# Mutations in a nanobody directed at the toxin RelE

The target was the addiction module toxin RelE from Candidatus Nomurabacteria.

Target sequence: MLECKNMEIETVNKNIDDFLKNLEPTTNARTLRIIDFLSNYNYKLGLPYSRSLHDGLFELRIIGKKQVRIIYCFYNNKIYLLHGFVKKQNKIPKKDIDLAIERKNLLI

Starting nanobody, numbered sequentially along the chain: QVQLQESGGGLVQPGGSLRLSCAASGDTSSIIAVGWYRQAPGHQRELVAVKISGLPAHYTESVKGRFTISRDNARKMVYLQMNSLKPEDTAVYYCNAESFRREYGDEYQYDYWGQGTQVTVSS

Computed backbone of the complex, before any changes:
């Protein structure tokens, strides 16, 4: 039987760590719980919690008063949280995607 | 709106069993995930079991094979069957539900928690 084991979550640098720590406490708690869902279900986690973007990037979605987004990827059997931000418009801003791509490229 | 109420906690000897119940009321059709969490004094609240619609149930390693989460949609109940209980299972157990709605083109996601029920495993 193939068991779905928790996949390790890593943040790529202090910037994403600080983003998480600076979230309002209720939003932080929801974010951490949804990050736990990601660890538990990995590739199987889908909408409304996660969706695929492009170039091996994925978007973790924390919907609430604040629209928190965490862009992440899979690498070397781990999940790397690349960039977190509060979404203020319908589309992810290009700057946030570009930053996530830059950080992903530093892993490879 | 969703309201959750746990029941079924109590004092039990090691090796014993308990069945926790969580009665859900309100807009239960919007619930996409249910779960059980626990918190012992001096510890952070931890996941015990979660069931996301369309996915298999997931259990924390320390309870796998001993605990079973289940859901009765007709009765609007969530259960946690706890077998082979150990002193380290002693905690307040919380029922959790997540709802998802789409209204006027906007997406809304809310989480709801019960008030908790005490489980004590002691001789």
């Amino acid at each position: 039987m193939l068991e779905c084991k928790n996949m390790e979550i890593e943040t790529v640098n202090k910037n994403i760590d600080d983003f998480l720590k600076n979230l309002e406490p209720t939003t932080n708690a929801r974010t951490l719980r949804i990050i736990d869902f990601l660890s538990n279900y990995n590739y199987k986690l889908g909408l409304p919690y996660s969706r695929s973007l492009h170039d091996g990037l994925f978007e973790l979605r924390i919907i609430g008063k604040k629209q928190v987004r965490i862009i992440y990827c899979f690498y070397n059997n781990k999940i790397y949280l690349l960039h977190g931000f509060v979404k203020k418009q319908n589309k992810i801003p290009k700057k946030d995607i570009d930053l996530a791509i830059e950080r992903k490229n530093l892993l490879i | 709106q969703v309201q959750l109420q746990e029941s079924g906690g109590g004092l039990v000897q090691p090796g014993g069993s308990l069945r926790l119940s969580c009665a859900a009321s309100g807009d239960t059709s919007s619930i996409i995930a249910v779960g059980w969490y626990r918190q012992a004094p001096g510890h952070q609240r931890e996941l015990v079991a979660v069931k996301i619609s369309g996915l298999p149930a997931h259990y924390t390693e320390s309870v796998k094979g001993r605990f079973t989460i289940s859901r009765d949609n007709a009765r609007k109940m969530v259960y946690l069957q706890m077998n082979s209980l150990k002193p380290e299972d002693t905690a307040v157990y919380y029922c959790n539900a997540e709802s998802f709605r789409r209204e006027y083109g906007d997406e809304y996601q809310y989480d709801y928690w019960g008030q908790g029920t005490q489980v004590t495993v002691s001789s």

All structures and outcomes here were computed from predicted complexes, and none was measured in an assay.

1. Pro56Thr in CDR2 and Glu107Asp in CDR3 together lowered predicted binding relative to the parent, the best design so far. Thr56 kept the backbone hydrogen bond to target Tyr41, while Asp107 still formed a salt bridge with target Arg61 and lay against Ile63. These unchanged contacts did not explain the decline.

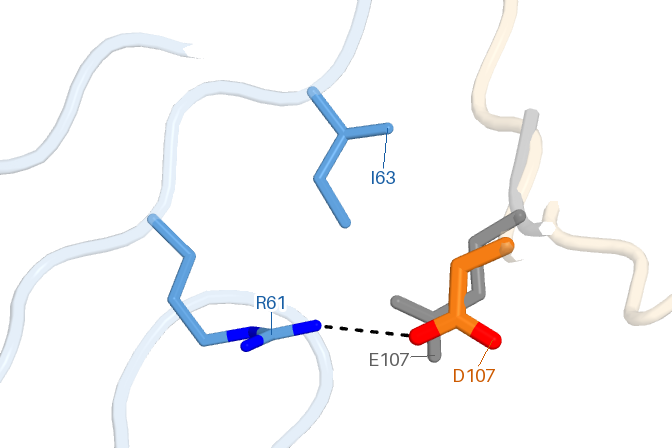
Glu107Asp beside target Arg61 and Ile63, with the old side chain gray, the new one orange and target residues blue. These views use one predicted model apiece and draw its polar contacts as dashes; a bond that most other predictions lack is treated as absent in the text.

2. With Ile32Val in CDR1 and Glu98Leu in CDR3, the binder was predicted to bind far less tightly. The mutant could not be placed reliably on the target. In the parent, Ile32 rested on target Pro48 and Tyr49, and Glu98 paired with Arg30 and Arg33. Leucine cannot balance those positive charges, a plausible cause, although the shorter valine may also have contributed.

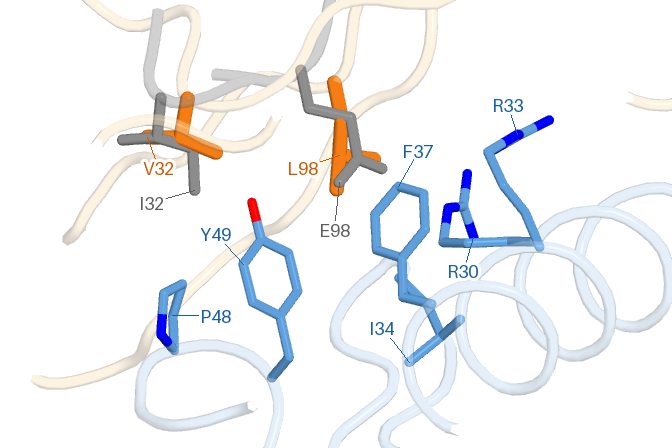
Glu98Leu and Ile32Val with target Arg30, Arg33, Pro48 and Tyr49.

3. Tyr108Phe and Tyr110Leu, both in CDR3, left the modelled hold on the target neither tighter nor looser. Tyr108 had only grazed target Ile63, and Phe108 made no lasting contact; position 110 brushed target Arg30 before and after. Both positions seemed peripheral, and the parent was retained.

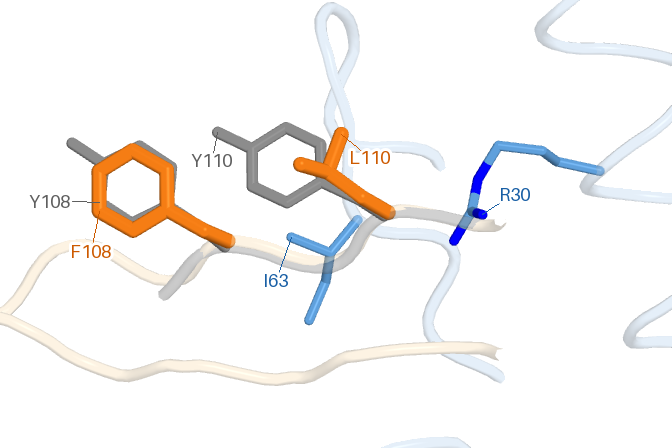
Tyr110Leu and Tyr108Phe near target Arg30 and Ile63.

4. For Ala33Thr in CDR1 and Ala57Leu in CDR2, predicted binding moved upward. Ala33 had scarcely reached target Tyr49, whereas Thr33 hydrogen-bonded to it and packed against Phe37. Threonine offers both a hydroxyl and a methyl group, which suits such a site. Leu57, like alanine, only skimmed target Tyr41, so Thr33 was the likelier contributor, though it was not tested alone.

Elsewhere, binder Phe100 gained contact with target Tyr49 and Ile63, and binder Gln109 hydrogen-bonded to Arg30. Binder Ile32 left Tyr49, and binder Asp111 lost its packing against Arg33. This mutant became the parent.

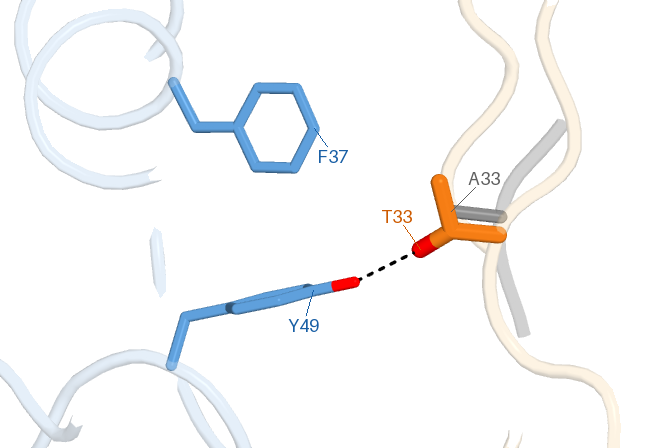
Ala33Thr with target Phe37 and Tyr49.

5. With Pro56Asn in CDR2 and Gln109Glu in CDR3, the modelled binder appeared to bind less tightly. It also adopted a different pose. Asn56 lost proline's packing and backbone hydrogen bond to target Tyr41. Glu109 left target Arg30 and Ile63 and formed salt bridges with Arg51, Arg61 and Arg69, close to the like charge of target Glu59. The new ion pairs evidently did not compensate for leaving the original arrangement.

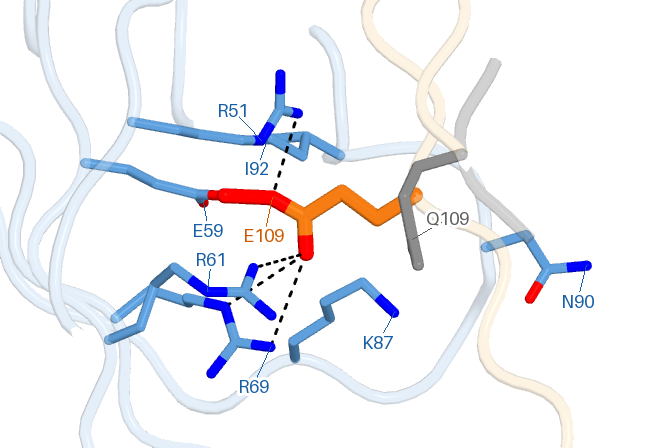
Gln109Glu among target Arg51, Glu59, Arg61 and Arg69, with the parent laid onto the new pose.

6. The CDR2 mutations Ile52Val and Leu57Ala loosened the predicted hold. Ile52 had touched three aromatic target residues, Phe37, Tyr41 and Tyr49; valine, one carbon smaller, reached only Tyr41. Framework Tyr37 of the binder also lost contact with target Arg33. Since position 57 stayed marginal, poorer filling of the aromatic patch was the more likely explanation.

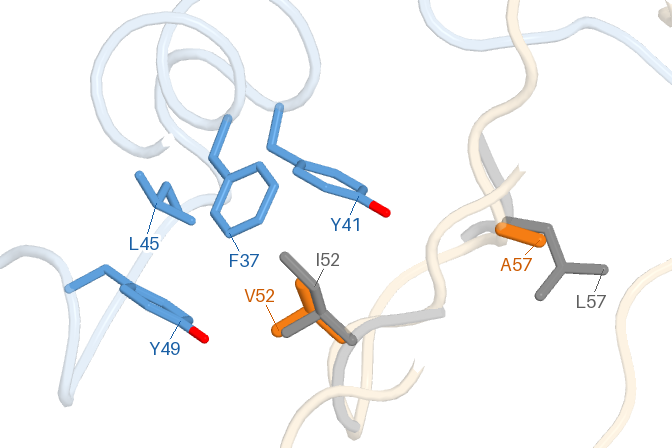
Ile52Val and Leu57Ala with target Phe37, Tyr41 and Tyr49.

7. Ile32Pro in CDR1 and Phe100Val in CDR3 sent predicted binding downward. Pro32 hardly met target Pro48, on which isoleucine had rested. Val100 kept Pro48 but lost the phenyl ring's contacts with Tyr49 and Ile63. CDR3 rearranged its contacts: Tyr108 replaced Glu107 against target Ile63, and Gln109 exchanged its hydrogen bond to target Arg30 for bonds to the backbone of Pro48 and Arg61. These apparently failed to offset the lost nonpolar packing.

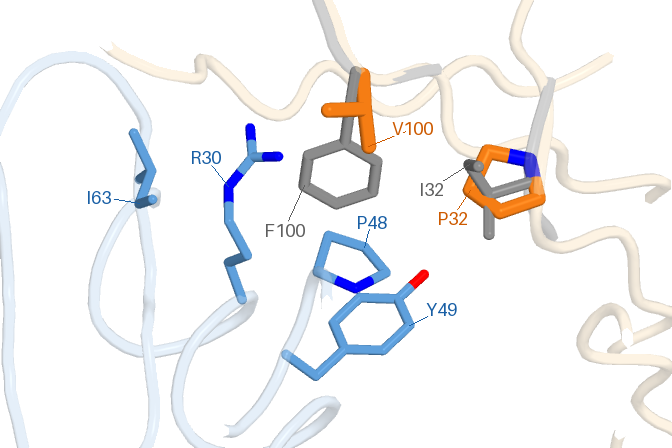
Phe100Val and Ile32Pro with target Pro48, Tyr49 and Ile63.

8. With Leu55Asn in CDR2 and Asp111Asn in CDR3, the binder was expected to bind much less tightly. No dependable pose emerged. Leu55 had lain against target Tyr41 and Lys44, and Asp111 had formed salt bridges with Arg30 and Arg33. Small neutral amides replaced both a hydrophobic group and a charge, and either loss could have been responsible.

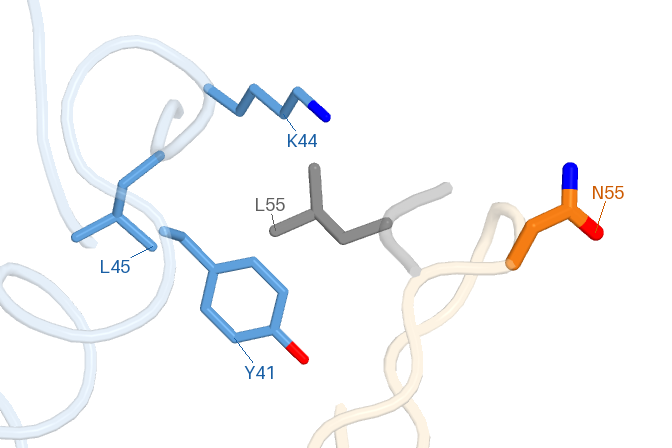
Leu55Asn by target Tyr41 and Lys44, with the mutant laid onto the parent's pose.

9. Thr33Ser in CDR1 and Asp111Gln in CDR3 made the computed hold far looser. Ser33, lacking the methyl group, lost both the packing against target Phe37 and the hydrogen bond to Tyr49. Gln111 merely brushed target Arg30 and Arg33, putting little in place of the salt bridges. Binder Ile32 regained Tyr49, but Phe100 lost it, and binder Gln109 released Arg30. The two mutations' effects could not be separated.

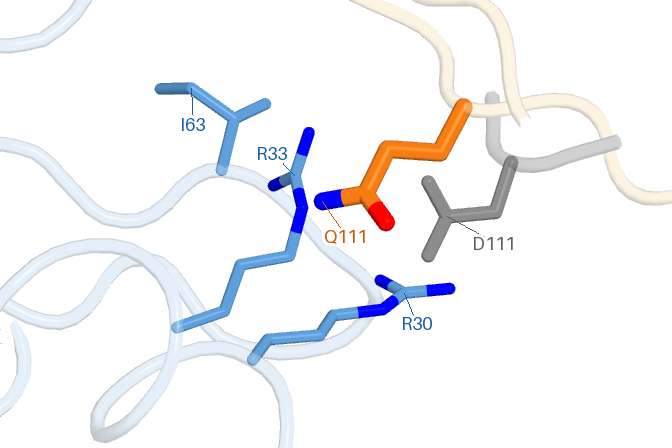
Asp111Gln with target Arg30 and Arg33.

10. For Ile52Phe in CDR2 and Glu98Ser in CDR3, predicted binding fell steeply. The model found no trustworthy placement. Phenylalanine may have been too bulky for the space isoleucine filled among target Phe37, Tyr41 and Tyr49. Serine, short and neutral, was also a poor substitute for Glu98, which in this parent paired with target Arg33 and hydrogen-bonded to Tyr49.

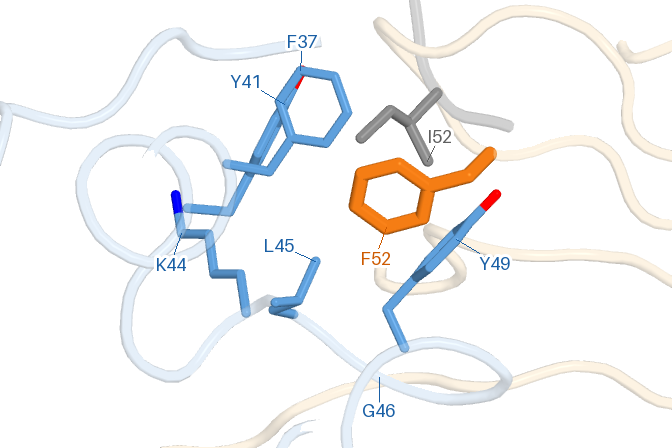
Ile52Phe among target Phe37, Tyr41 and Tyr49.

11. With Leu57Trp in CDR2 and Glu98Gln in CDR3, the modelled binder appeared to bind far less tightly. Trp57 remained at the fringe of target Tyr41. Gln98 kept the hydrogen bond to target Tyr49 and packed against Phe37, but the salt bridge to Arg33 was gone. Binder Val50 gained a backbone hydrogen bond to Tyr41, while Gln109 lost its bond to Arg30. Because glutamine nearly matches glutamate in shape, the result suggested that charge mattered at position 98, though tryptophan could have shared the blame.

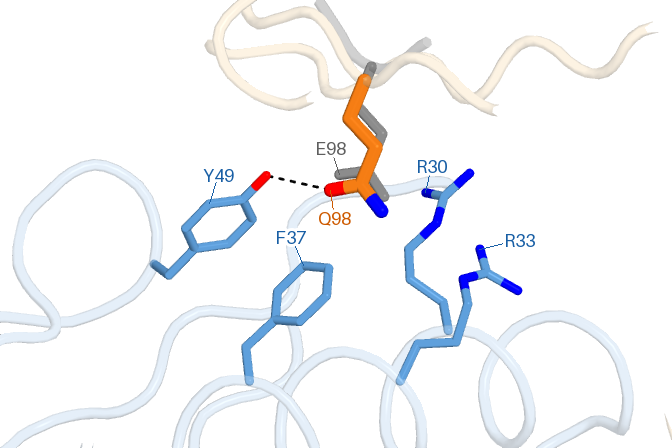
Glu98Gln with target Arg33, Phe37 and Tyr49.

12. The single CDR3 mutation Gln109Met tightened the predicted hold. Glutamine had hydrogen-bonded to target Arg30 and touched Ile63. Methionine gave up that bond and lay across Pro48, Tyr49 and Ile63, while binder Ile32 replaced Phe100 against Tyr49. A flexible nonpolar chain apparently suited this hydrophobic surface better than an amide did. The mutant became the parent.

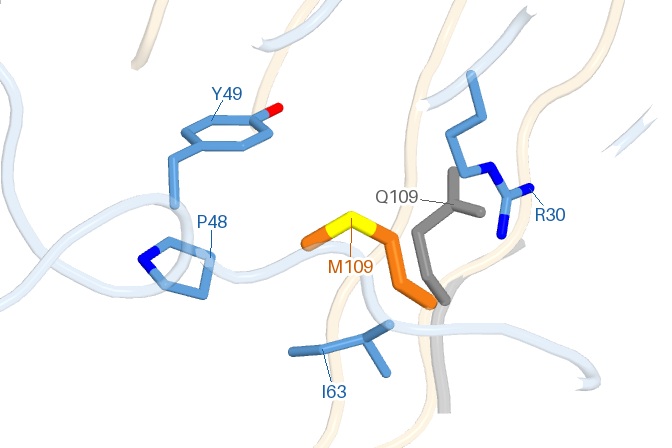
Gln109Met with target Arg30, Pro48, Tyr49 and Ile63.

13. Ser53Asp in CDR2 and Asp111Tyr in CDR3 raised predicted binding. Position 53 made no persistent target contact in either form. Tyr111 surrendered the salt bridges to target Arg30 and Arg33, but packed against Arg30 and Ile63 and hydrogen-bonded to the Ile63 backbone. Framework Trp113 of the binder now met Arg33, although Thr33 lost its contact with Phe37 and Phe100 its contact with Ile63.

Charge at position 111 was therefore dispensable in this background. Tyrosine probably supplied packing that asparagine and glutamine could not, though an indirect effect of Asp53 remained possible. Both mutations were carried forward.

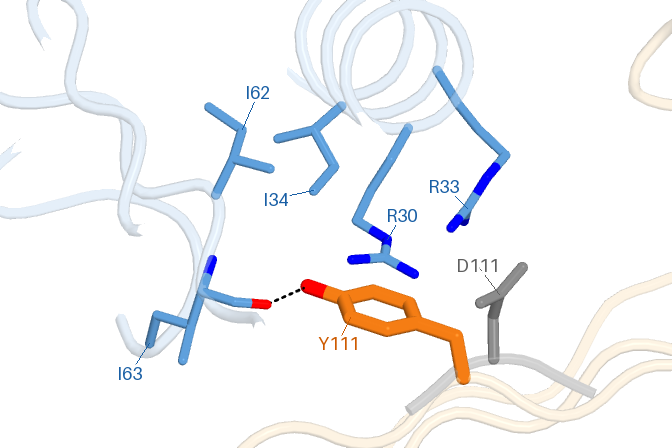
Asp111Tyr with target Arg30, Arg33 and Ile63.

14. With Leu55Val in CDR2 and Phe100Ile in CDR3, the binder was predicted to bind much less tightly. Val55 still touched target Tyr41 but no longer reached Lys44, and Ile100 packed against target Pro48 as phenylalanine had. Leucine's reach or the aromatic ring may have mattered, but the small change in contacts did not account for so large a drop.

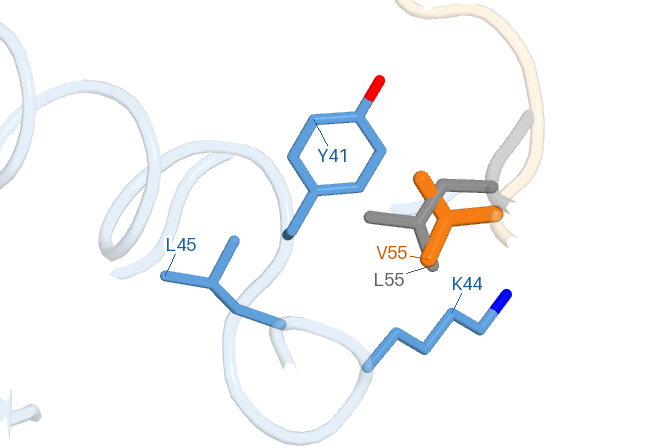
Leu55Val with target Tyr41 and Lys44.

15. The CDR2 mutations Leu55Gly and Leu57Phe greatly loosened the modelled hold. Gly55, with no side chain, lost target Lys44 and nearly all contact with Tyr41. Phe57 packed against target Met1. Binder Thr33 regained Phe37, Ile52 made a backbone hydrogen bond to Tyr41, and Pro56 packed against that ring. These gains seemingly could not replace Leu55, consistent with the mutants carrying asparagine or valine there.

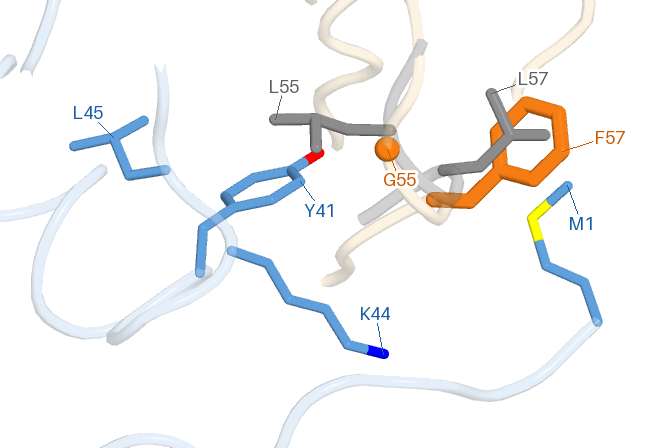
Leu55Gly and Leu57Phe with target Met1, Tyr41 and Lys44.

16. For Ile52Ser in CDR2 and Gly105Thr in CDR3, predicted binding dropped sharply. The mutant had no credible pose. A small polar serine probably left target Phe37, Tyr41 and Tyr49 without their hydrophobic partner. Gly105 had made no stable target contact, although threonine might have restricted the loop's shape.

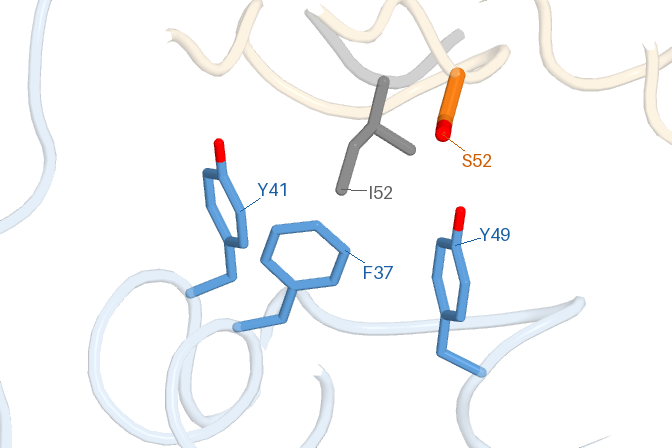
Ile52Ser with target Phe37, Tyr41 and Tyr49.

The best design was mutant 13, carrying Ala33Thr, Ser53Asp, Ala57Leu, Gln109Met and Asp111Tyr. Its interface was modelled with confidence, and its predicted binding was far stronger than that of the starting nanobody.

Final sequence: QVQLQESGGGLVQPGGSLRLSCAASGDTSSIITVGWYRQAPGHQRELVAVKIDGLPLHYTESVKGRFTISRDNARKMVYLQMNSLKPEDTAVYYCNAESFRREYGDEYMYYYWGQGTQVTVSS

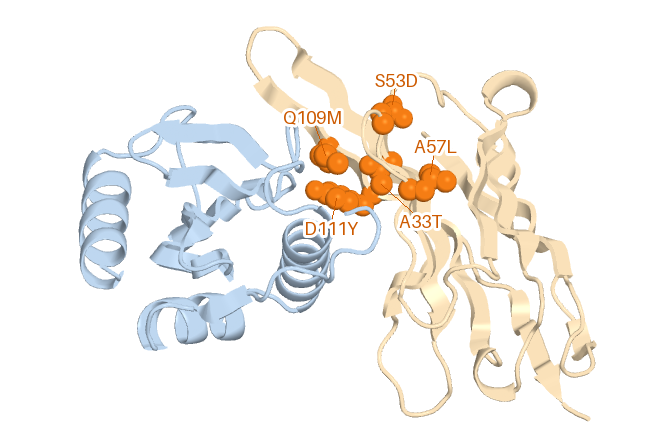
The final complex, with the target pale blue, the binder pale orange and side chains that differ from the start as orange spheres.

The predictions favored broad nonpolar coverage of RelE, supported by a few polar contacts. Over target Phe37, Tyr41, Tyr49 and Lys44, they favored closely fitting aliphatic side chains, notably binder Ile52 and Leu55. The target's Pro48, Tyr49 and Ile63 surface suited binder Ile32, Phe100 and Met109, with Tyr111 extending the cover to Arg30. The preferred polar groups were the Glu98 carboxylate facing target Arg33 and the Thr33 hydroxyl facing Tyr49. Binder Val50, Pro56 and His58 at target Tyr41, and Glu107 at Arg61, completed the main contacts, while positions 108 and 110 tolerated the substitutions tried.

Most mutations came in pairs, so individual preferences remained inferences. The predictions argued against neutralizing position 98, shrinking 55 or 100, changing the size of 52, and placing an acid at 109 or a neutral amide at 111.